# What a monooxygenase surface asks of a nanobody

The surface this binder covers is a mixed one. Helices supply a greasy patch with some polar and charged neighbours, and next to it a strand and its leading loop expose their backbone between small side chains. The target is an antibiotic biosynthesis monooxygenase from an Anaerolineales bacterium, possibly one domain of the full protein. The binder is a nanobody, a single antibody domain that reaches its target mainly through three loops, CDR1, CDR2 and CDR3.

Target sequence: MKNKHGGNVSATTIKRIGTMTAQPDKGDELAAFAREIIMPALQMAEGCLSCELLRSQSDPNTIMIIEHWTSEAHHQASVKHIRPEDIQRVMGLLAGAPAGDYYHSLTLFQADHAE

Starting nanobody sequence: QVQLVESGGGLVQAGDSLRLSCAASGRTPNFYADGWFRQALGKEREFVAVIFNIMFYTYYTDSVKGRFTISRDNAKNTVYLQMNSLKPEDTAVYYCARAVNVANPDDPSESDYEYWGQGTQVTVSS

Predicted starting complex, target first:
Amino acid sequence: MKNKHGGNVSATTIKRIGTMTAQPDKGDELAAFAREIIMPALQMAEGCLSCELLRSQSDPNTIMIIEHWTSEAHHQASVKHIRPEDIQRVMGLLAGAPAGDYYHSLTLFQADHAE
Amino acid sequence: QVQLVESGGGLVQAGDSLRLSCAASGRTPNFYADGWFRQALGKEREFVAVIFNIMFYTYYTDSVKGRFTISRDNAKNTVYLQMNSLKPEDTAVYYCARAVNVANPDDPSESDYEYWGQGTQVTVSS
Repeated sequence: MKNKHGGNVSATTIKRIGTMTAQPDKGDELAAFAREIIMPALQMAEGCLSCELLRSQSDPNTIMIIEHWTSEAHHQASVKHIRPEDIQRVMGLLAGAPAGDYYHSLTLFQADHAE
Repeated sequence: QVQLVESGGGLVQAGDSLRLSCAASGRTPNFYADGWFRQALGKEREFVAVIFNIMFYTYYTDSVKGRFTISRDNAKNTVYLQMNSLKPEDTAVYYCARAVNVANPDDPSESDYEYWGQGTQVTVSS
């Protein structure tokens, strides 16, 4: 687990889970965009506690970003680290509307060992 | 299927502020953007502001830049338009709308929006 924040800024930190699906043949470009543009912007953003970029095994055109934020407002403010031309570029890669929602953690289990 | 309901309109004087709300109900987990449009009497409906679902990018028509701010509260499933330094030319019926199939960040078109509220009147007197 990341200890960037100690995990106890408040009892109500929040997760954001977003999913994007690329047009056919643009999955590698979308994944690269997320890795090279989105992830650094989130890493620079105030209140970002952790972030994981995932790619679907069954549909390699689909990525998911699991983010942990101090607050919903911090997540929404993070866009200031993304240029308008980068927004237009990613919109041109997508096959359809992205999905996203916020989640409160109900239960967390952590194992003591990793291999 | 989503239903959009605007509120917060009213009569104010030039220079005043007003905040509009757009409450969304129903299920549209995949969408591109929520936006505000307005229609003054005898004129075509025009774009005001948009907030995107992806990275929450915002864009404003030139006449409102610096005065209006669009924002979203996801816990309440509500989009806001904070309108400061209101002018008589801001008088219009304001509509919120949701785009689920397409949205253009630098050329907003009302034809991109599938869901519309019924509108709320904003009147700015001098």

Residues are numbered sequentially along each chain, not by an antibody scheme. All structures and binding outcomes here are computed, not measured.

In the starting model, the nanobody's CDR1 lies over the target's Gly96–Ala99 stretch. Its Asn30 and Tyr32 side chains hydrogen-bond to the target's backbone there, and Tyr32 also covers Met91. CDR2 does most of the remaining work. Ile54 sits against the target's Val90, Met91 and Pro98, Met55 against Ile38, Val79, Ile82 and Ile87, Phe56 near Arg16, His75, Gln76 and Tyr102, and Tyr57 against Val79, Pro84 and Ile87. CDR3 adds a little near Gln88.

Each round mutates the reference, the best design so far. Try answering each question before reading on.

## 1. Y32H with A103G

Q: Tyr32 is in CDR1 and Ala103 in CDR3. Is binding gained or reduced with Y32H and A103G together?

A: Reduced, by prediction, so the reference stays as it is. Tyr32 covers the target's Met91, Gly96, Ala97 and Pro98 and hydrogen-bonds to backbone at 96 and 97, while Ala103 only grazes Met91. The double mutant has no reliably modelled placement, so its new contacts are unknown. Histidine's smaller, more polar ring may cover this surface less well, but the two mutations are not separated.

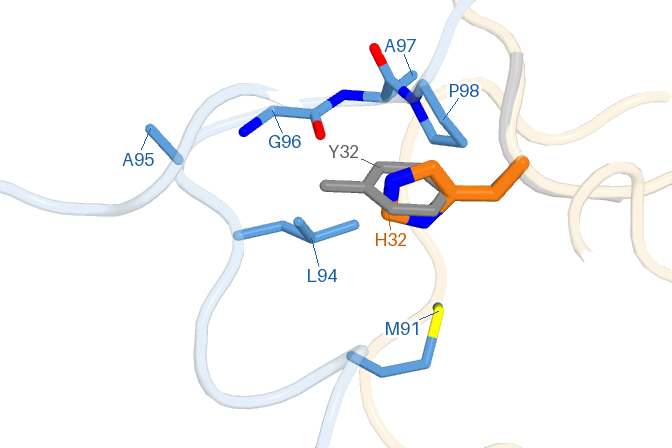
Close-up of Y32H laid onto the earlier design's pose, old side chain gray, new one orange, and target residues including Met91, Gly96, Ala97 and Pro98 blue. In every panel, a dashed line is a polar contact in that particular model; the discussion ignores those that don't recur across predictions.

## 2. Y32W

Q: The same CDR1 position now receives the largest aromatic side chain. Might the Y32W variant be expected to bind the target more poorly?

A: No; it is predicted to bind better, and it becomes the new reference. Trp32 gives up the tyrosine's hydrogen bonds to the backbone of target residues Gly96 and Ala97. It keeps its contact with Met91, Gly96, Ala97 and Pro98 and adds Leu94. The likely reason is that a larger nonpolar surface more than repays the lost hydrogen bonds.

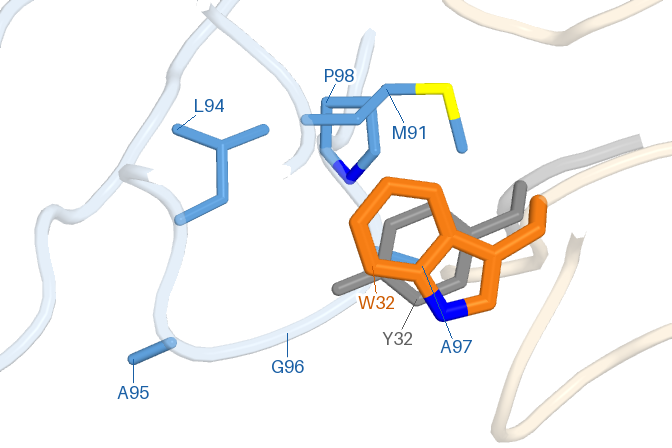
Close-up of Y32W with target residues Met91, Leu94, Gly96, Ala97 and Pro98.

## 3. Y57D

Q: Tyr57, late in CDR2, rests on the target's Val79, Pro84 and Ile87. Does Y57D weaken binding?

A: Yes, the prediction is weaker binding, and the reference is kept. Asp57 still touches Val79 and Ile87 but loses Pro84. A short, negatively charged side chain is probably a poor match for such nonpolar neighbours.

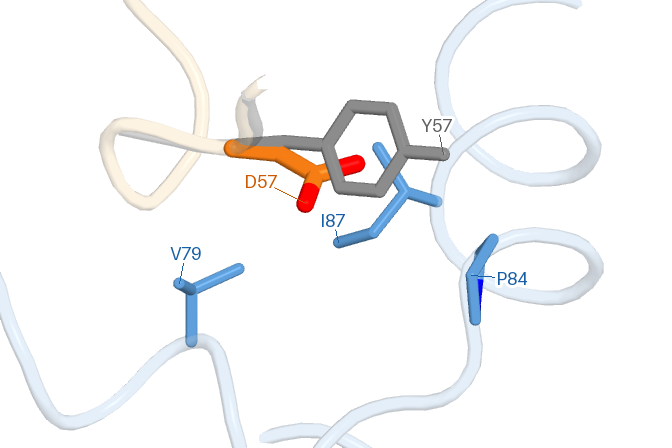
Close-up of Y57D with target residues Val79, Pro84 and Ile87.

## 4. F52N with I54Y and F56I

Q: Three CDR2 residues change at once. Is binding gained or reduced with F52N, I54Y and F56I?

A: Reduced, and by a large margin in the prediction; the reference does not change. Before the mutations, Phe52 meets the target's Met91, Ile54 meets Val90 and Met91, and Phe56 meets His75, Gln76 and Tyr102. Afterwards none of the three can be placed with confidence. The contacts therefore cannot say which mutation does the damage, or whether all of them do.

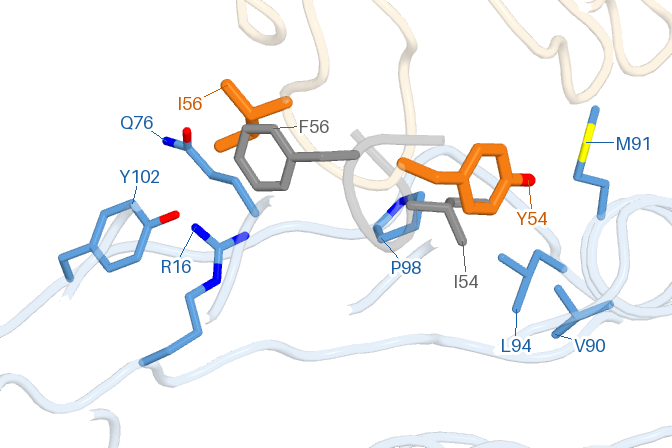
Close-up of I54Y and F56I with target residues including Arg16, Gln76, Val90, Met91 and Tyr102.

## 5. I54F with Y57N

Q: Two CDR2 positions change, one to a larger aromatic and one to a smaller polar residue. Might the I54F, Y57N variant be expected to bind the target more poorly?

A: No; better binding is predicted, and this pair is carried forward as the new reference. Phe54 leaves Val90 and Met91 and settles against the target's Gly18, Met20, Pro98, Ala99 and Gly100, while its backbone hydrogen-bonds to Arg16. Asn57 keeps only Ile87. There are other costs: Met55 loses Val79 and Ile82, and Pro105 loses Gln88. The broad new contact of Phe54 may outweigh these losses, though the pair is not tested apart.

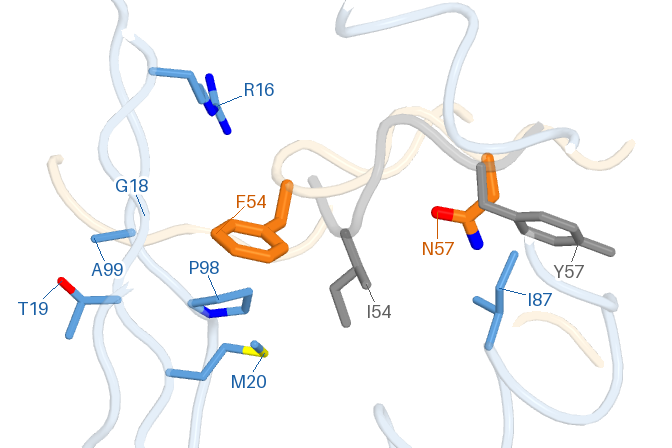
Close-up of I54F and Y57N with target residues including Arg16, Gly18, Met20, Ile87, Pro98 and Ala99.

## 6. F31I with W32L

Q: Two neighbouring CDR1 aromatics become aliphatic. Does the F31I, W32L pair weaken binding?

A: Yes, far weaker binding is predicted, and the reference holds. Trp32 has wide contact with the target's Met91, Leu94, Gly96, Ala97 and Pro98, whereas Phe31 only brushes Ala97 and Pro98. Neither replacement has a dependable modelled position. Loss of aromatic surface is a plausible cause, but the result belongs to the pair.

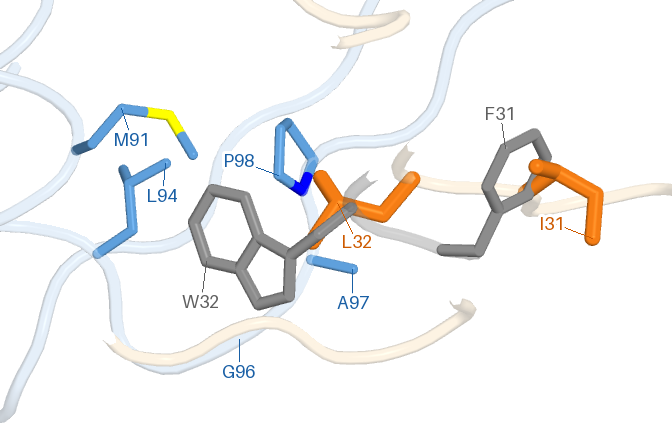
Close-up of W32L and F31I with target residues Met91, Leu94, Gly96, Ala97 and Pro98.

## 7. M55F with F56Y and A99L

Q: Two CDR2 residues and one CDR3 residue change. Is binding gained or reduced with M55F, F56Y and A99L?

A: Gained, according to the prediction, and all three mutations enter the new reference. Met55 touches only the target's Ile87 beforehand; Phe55 instead meets Ile38, Ile82 and Val90. Tyr56 keeps His75 and Gln76 but loses Tyr102. Residue 99 has no steady target contact before or after, and Asp106 exchanges its hydrogen bond to Gln88 for simple contact. A large nonpolar ring among nonpolar residues may explain the gain, but the three mutations are not separated.

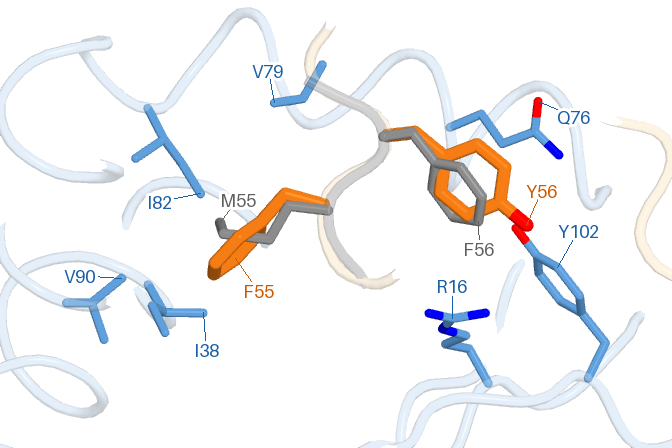
Close-up of M55F and F56Y with target residues including Ile38, Gln76, Ile82, Val90 and Tyr102.

## 8. N53T with F55L and Y56I

Q: Three adjacent stretches of CDR2 are altered. Might the N53T, F55L, Y56I variant be expected to bind the target more poorly?

A: Yes, poorer binding is expected, and the reference remains. Thr53 preserves the backbone hydrogen bond to the target's Arg16, and Ile56 still meets His75 and Gln76. Leu55 keeps Ile82 and gains Ile87 but loses Ile38 and Val90, and Phe54 loses Ala99. Leucine's smaller side chain may fill the nonpolar patch less fully, though the other two mutations could contribute.

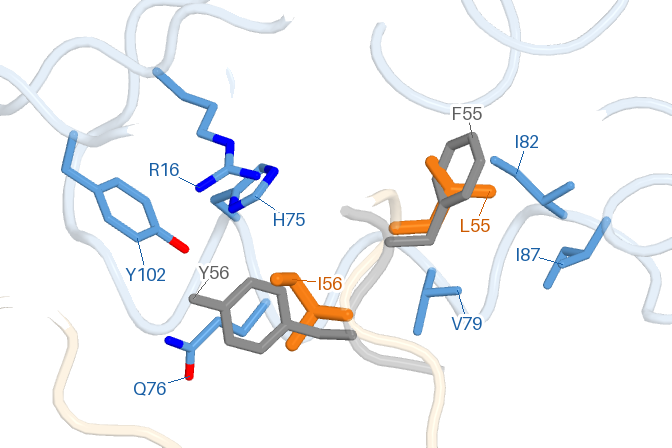
Close-up of F55L and Y56I with target residues including His75, Gln76, Ile82 and Ile87.

## 9. F52I with F54A

Q: Two CDR2 phenylalanines shrink. Does the F52I, F54A pair weaken binding?

A: Yes, the prediction is weaker binding, so the reference is retained. Ile52 still covers the target's Met91. Ala54 keeps only Pro98, losing Gly18, Met20, Ala99, Gly100 and the backbone hydrogen bond to Arg16. Phe55 also shifts, exchanging Ile38 and Ile82 for Ile87. The small size of Ala54 is a likely contributor, but the mutations come together.

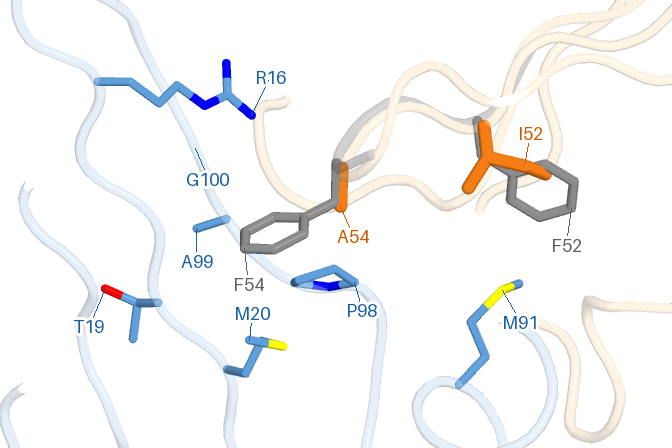
Close-up of F54A and F52I with target residues including Arg16, Met20, Met91, Pro98 and Ala99.

## 10. N30Y with Y56R and P105E

Q: One mutation falls in each of CDR1, CDR2 and CDR3. Is binding gained or reduced with N30Y, Y56R and P105E?

A: Reduced, with a large predicted loss; the reference is untouched. Asn30 hydrogen-bonds to the target's Ala97 backbone and lies against Ala97 and Ala99. Tyr56 meets His75 and Gln76, and Pro105 meets Met91. None of the new side chains has a trustworthy modelled position. Placing a charge beside nonpolar Met91 may hurt, but nothing here isolates that effect.

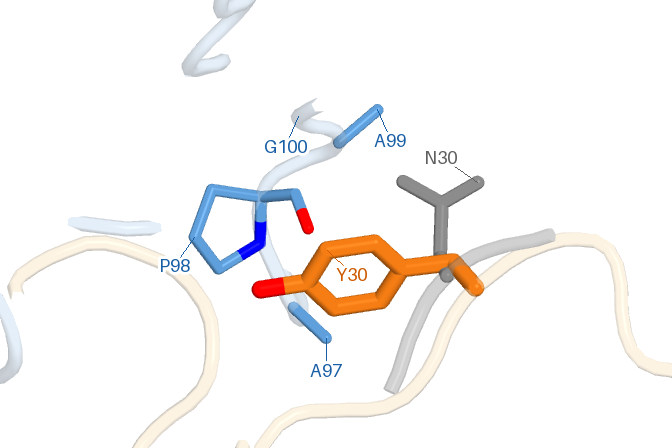
Close-up of N30Y laid onto the earlier design's pose, with target residues Ala97, Pro98, Ala99 and Gly100.

## 11. F31L with F52M and N57K

Q: One CDR1 and two CDR2 residues change. Might the F31L, F52M, N57K variant be expected to bind the target more poorly?

A: Yes, much poorer binding is expected, and the reference carries on. The direct contacts hardly suffer: Leu31 still grazes the target's Ala97 and Pro98, Met52 keeps Met91 and adds Ile87, and Lys57 stays on Ile87. Elsewhere, Asn30 loses its packing against Ala97, and Phe54 loses its backbone hydrogen bond to Arg16. These changes do not fully explain so large a drop. Lysine's charge beside Ile87 is one possible factor.

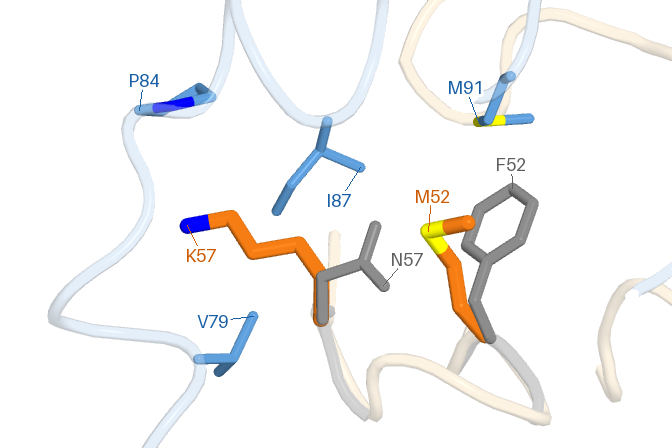
Close-up of N57K and F52M with target residues Val79, Pro84, Ile87 and Met91.

## 12. A103T

Q: Ala103, in CDR3, has no steady contact with the target in the reference. Does A103T weaken binding?

A: No, predicted binding looks unaffected, and the reference stays. Thr103 makes no steady target contact either, which probably explains why a modest change in size and polarity has so little effect.

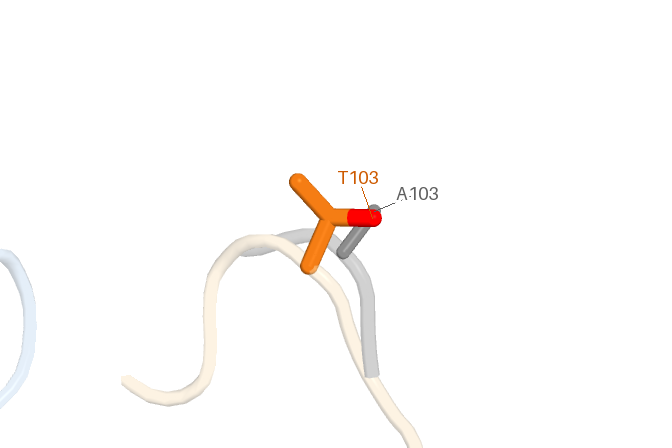
Close-up of A103T, with no target residue close enough to be drawn.

## 13. F55Y

Q: Phe55, in CDR2, sits among the target's Ile38, Ile82 and Val90. Is binding gained or reduced with F55Y?

A: Reduced, by prediction, and the reference keeps its phenylalanine. Tyr55 holds on to Ile82 but exchanges Ile38 and Val90 for Val79 and Ile87. At a distance, Asn30 loses its hydrogen bond to the Ala97 backbone and Tyr56 loses His75. The added polar hydroxyl is probably unwelcome in this nonpolar patch.

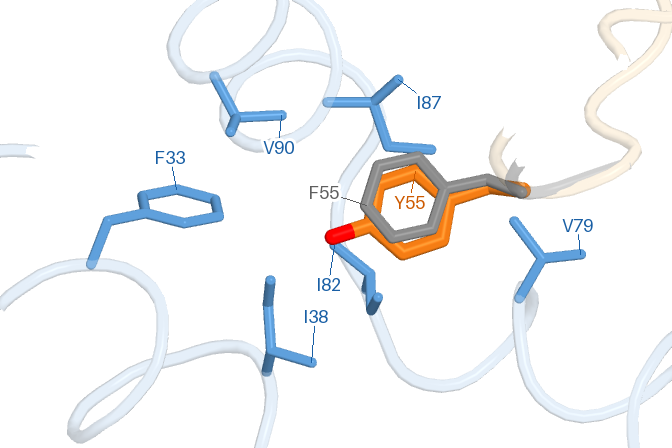
Close-up of F55Y with target residues including Ile38, Val79, Ile82, Ile87 and Val90.

## 14. F52G

Q: Phe52, early in CDR2, touches only the target's Met91. Might the F52G variant be expected to bind the target more poorly?

A: No; predicted binding is about the same, and the reference is not replaced. Gly52 has no side chain to reach the target, so that contact vanishes, and Asp106 loses Gln88. Phe55, however, gains Ile87 and Met91, which may offset the losses.

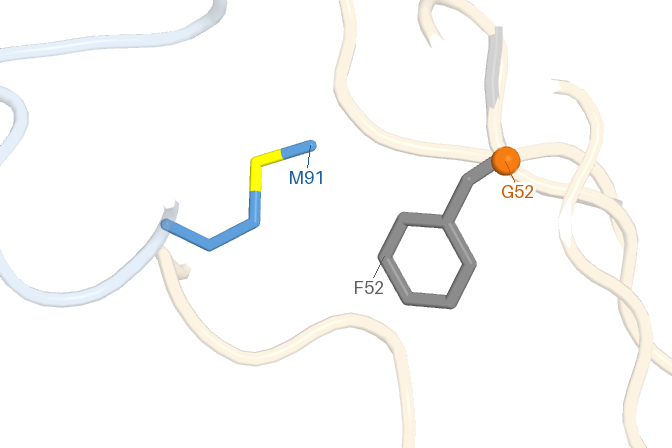
Close-up of F52G with target residue Met91.

## 15. Y56F

Q: In CDR2, Tyr56 differs from phenylalanine only by a hydroxyl. Does Y56F weaken binding?

A: No, the prediction shows no real change, and the reference stands. Phe56 rests on the target's His75 and Gln76 just as Tyr56 does, and Asn30 picks up Pro98. The hydroxyl apparently adds little here, while the shared aromatic ring maintains the contact.

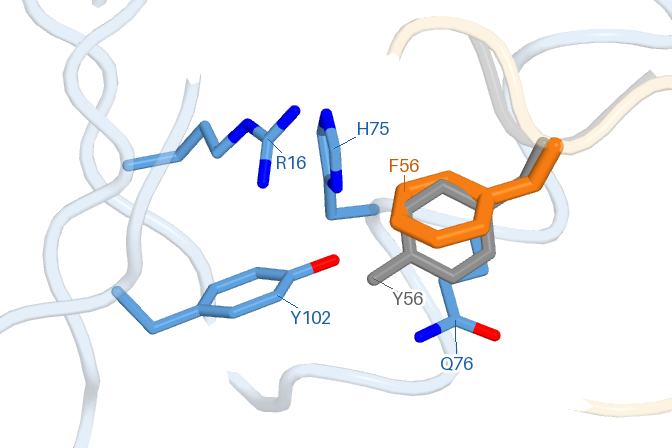
Close-up of Y56F with target residues Arg16, His75, Gln76 and Tyr102.

## 16. N30G

Q: CDR1's Asn30 both hydrogen-bonds to the target's Ala97 backbone and packs against Ala97 and Ala99. Is binding gained or reduced with N30G?

A: Reduced, the prediction says, so Asn30 remains in the reference. Gly30 makes only faint contact with Ala97 and Pro98. Phe31 moves in on Met91, Ala97 and Pro98, but Trp32 loses Met91, Leu94 and Gly96. Losing a polar side chain that can hydrogen-bond is the likeliest cause.

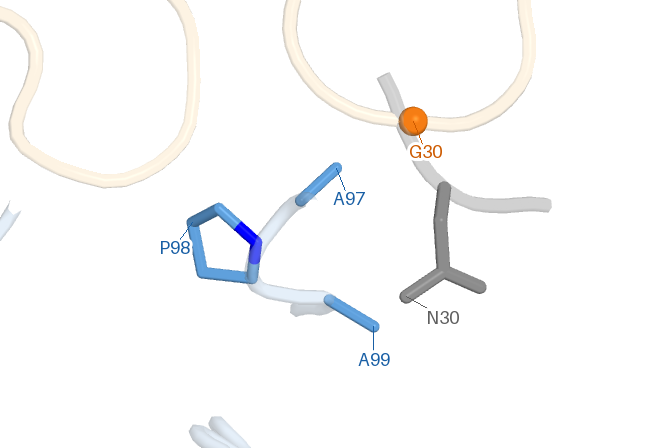
Close-up of N30G with target residues Ala97, Pro98 and Ala99.

## 17. N30T with W32L and P105W

Q: Two CDR1 residues and one CDR3 residue change. Might the N30T, W32L, P105W variant be expected to bind the target more poorly?

A: Yes, poorer binding is predicted, and the reference survives. Thr30 keeps the target's Ala97 but loses Ala99 and the hydrogen bond. Leu32 also keeps only Ala97, where Trp32 spans five residues. Trp105 stays on Met91. Phe55 gains Ile87 and Asn74 gains a backbone hydrogen bond to Glu72, while Phe52 loses Met91 and Asp106 loses Gln88. The reduced CDR1 contact may matter most, but the mutations are not tested singly.

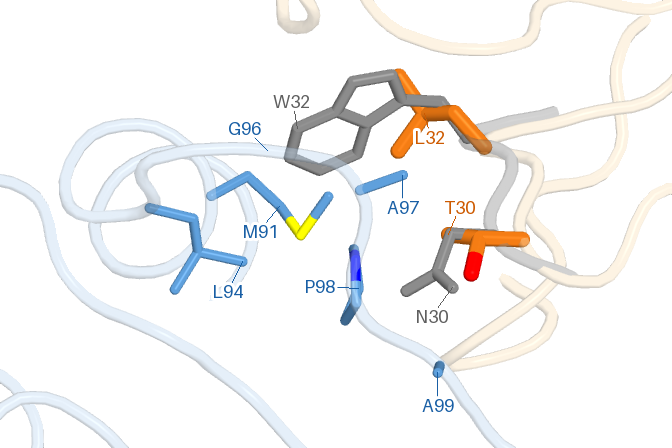
Close-up of W32L and N30T with target residues including Met91, Leu94, Gly96, Ala97 and Pro98.

## 18. F54H with V100Y

Q: A CDR2 aromatic becomes more polar, and a CDR3 valine becomes tyrosine. Does the F54H, V100Y pair weaken binding?

A: Yes, it is predicted to, and the reference is unchanged. His54 keeps the target's Gly18 and Pro98 but loses Met20, Ala99, Gly100 and the backbone hydrogen bond to Arg16. Val100 has only a marginal contact with Ala97, and Tyr100 has no steady one. Histidine's greater polarity may suit this site less well, with some doubt because two residues change.

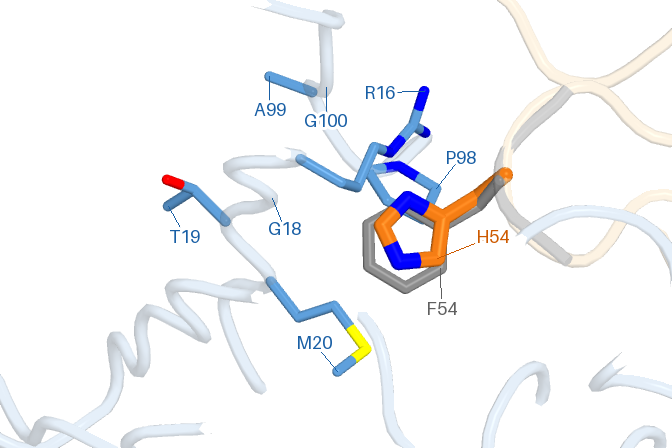
Close-up of F54H with target residues including Arg16, Gly18, Met20, Pro98, Ala99 and Gly100.

## The design that remains

The best design is the reference from round 7. It differs from the start by Y32W, I54F, M55F, F56Y, Y57N and A99L, and is predicted to bind far better. Its modelled interface carries moderate confidence.

Final nanobody sequence: QVQLVESGGGLVQAGDSLRLSCAASGRTPNFWADGWFRQALGKEREFVAVIFNFFYNTYYTDSVKGRFTISRDNAKNTVYLQMNSLKPEDTAVYYCARLVNVANPDDPSESDYEYWGQGTQVTVSS

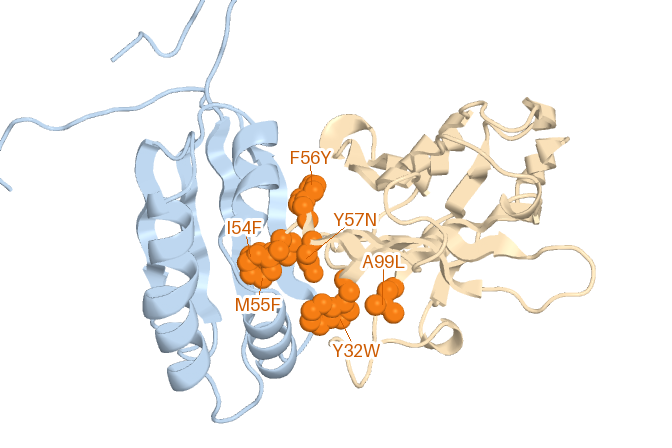
The whole final complex, target pale blue and binder pale orange, with the side chains that differ from the start as orange spheres.

## What this target wants from a binder

The predictions favor a nanobody that lays large aromatic side chains on the target's nonpolar surface and keeps one well-placed polar contact at the strand's edge. At binder position 32, tryptophan is favored over tyrosine, for its reach across Met91, Leu94 and Gly96–Pro98. Histidine and leucine appear only in losing combinations. Beside it, Asn30 is worth keeping: glycine alone is predicted to weaken binding.

Position 55 wants a large, purely nonpolar ring facing Ile38, Ile82 and Val90. Even tyrosine's hydroxyl is predicted to cost binding, and leucine also fares worse, though in company. Position 54 seems to favor phenylalanine, near Gly18, Met20 and Pro98–Gly100; alanine and histidine lose much of that contact, again alongside other mutations.

Other positions are more forgiving. At 56, tyrosine and phenylalanine are predicted to serve equally well against His75 and Gln76. At 52, even glycine is tolerated in the final background, and at 103 threonine changes little. At 57, avoid aspartate beside Val79 and Ile87, and treat lysine with caution; asparagine is acceptable within a winning pair, but its own effect is unknown. The benefit of leucine at 99 is equally unresolved, since it has no steady target contact.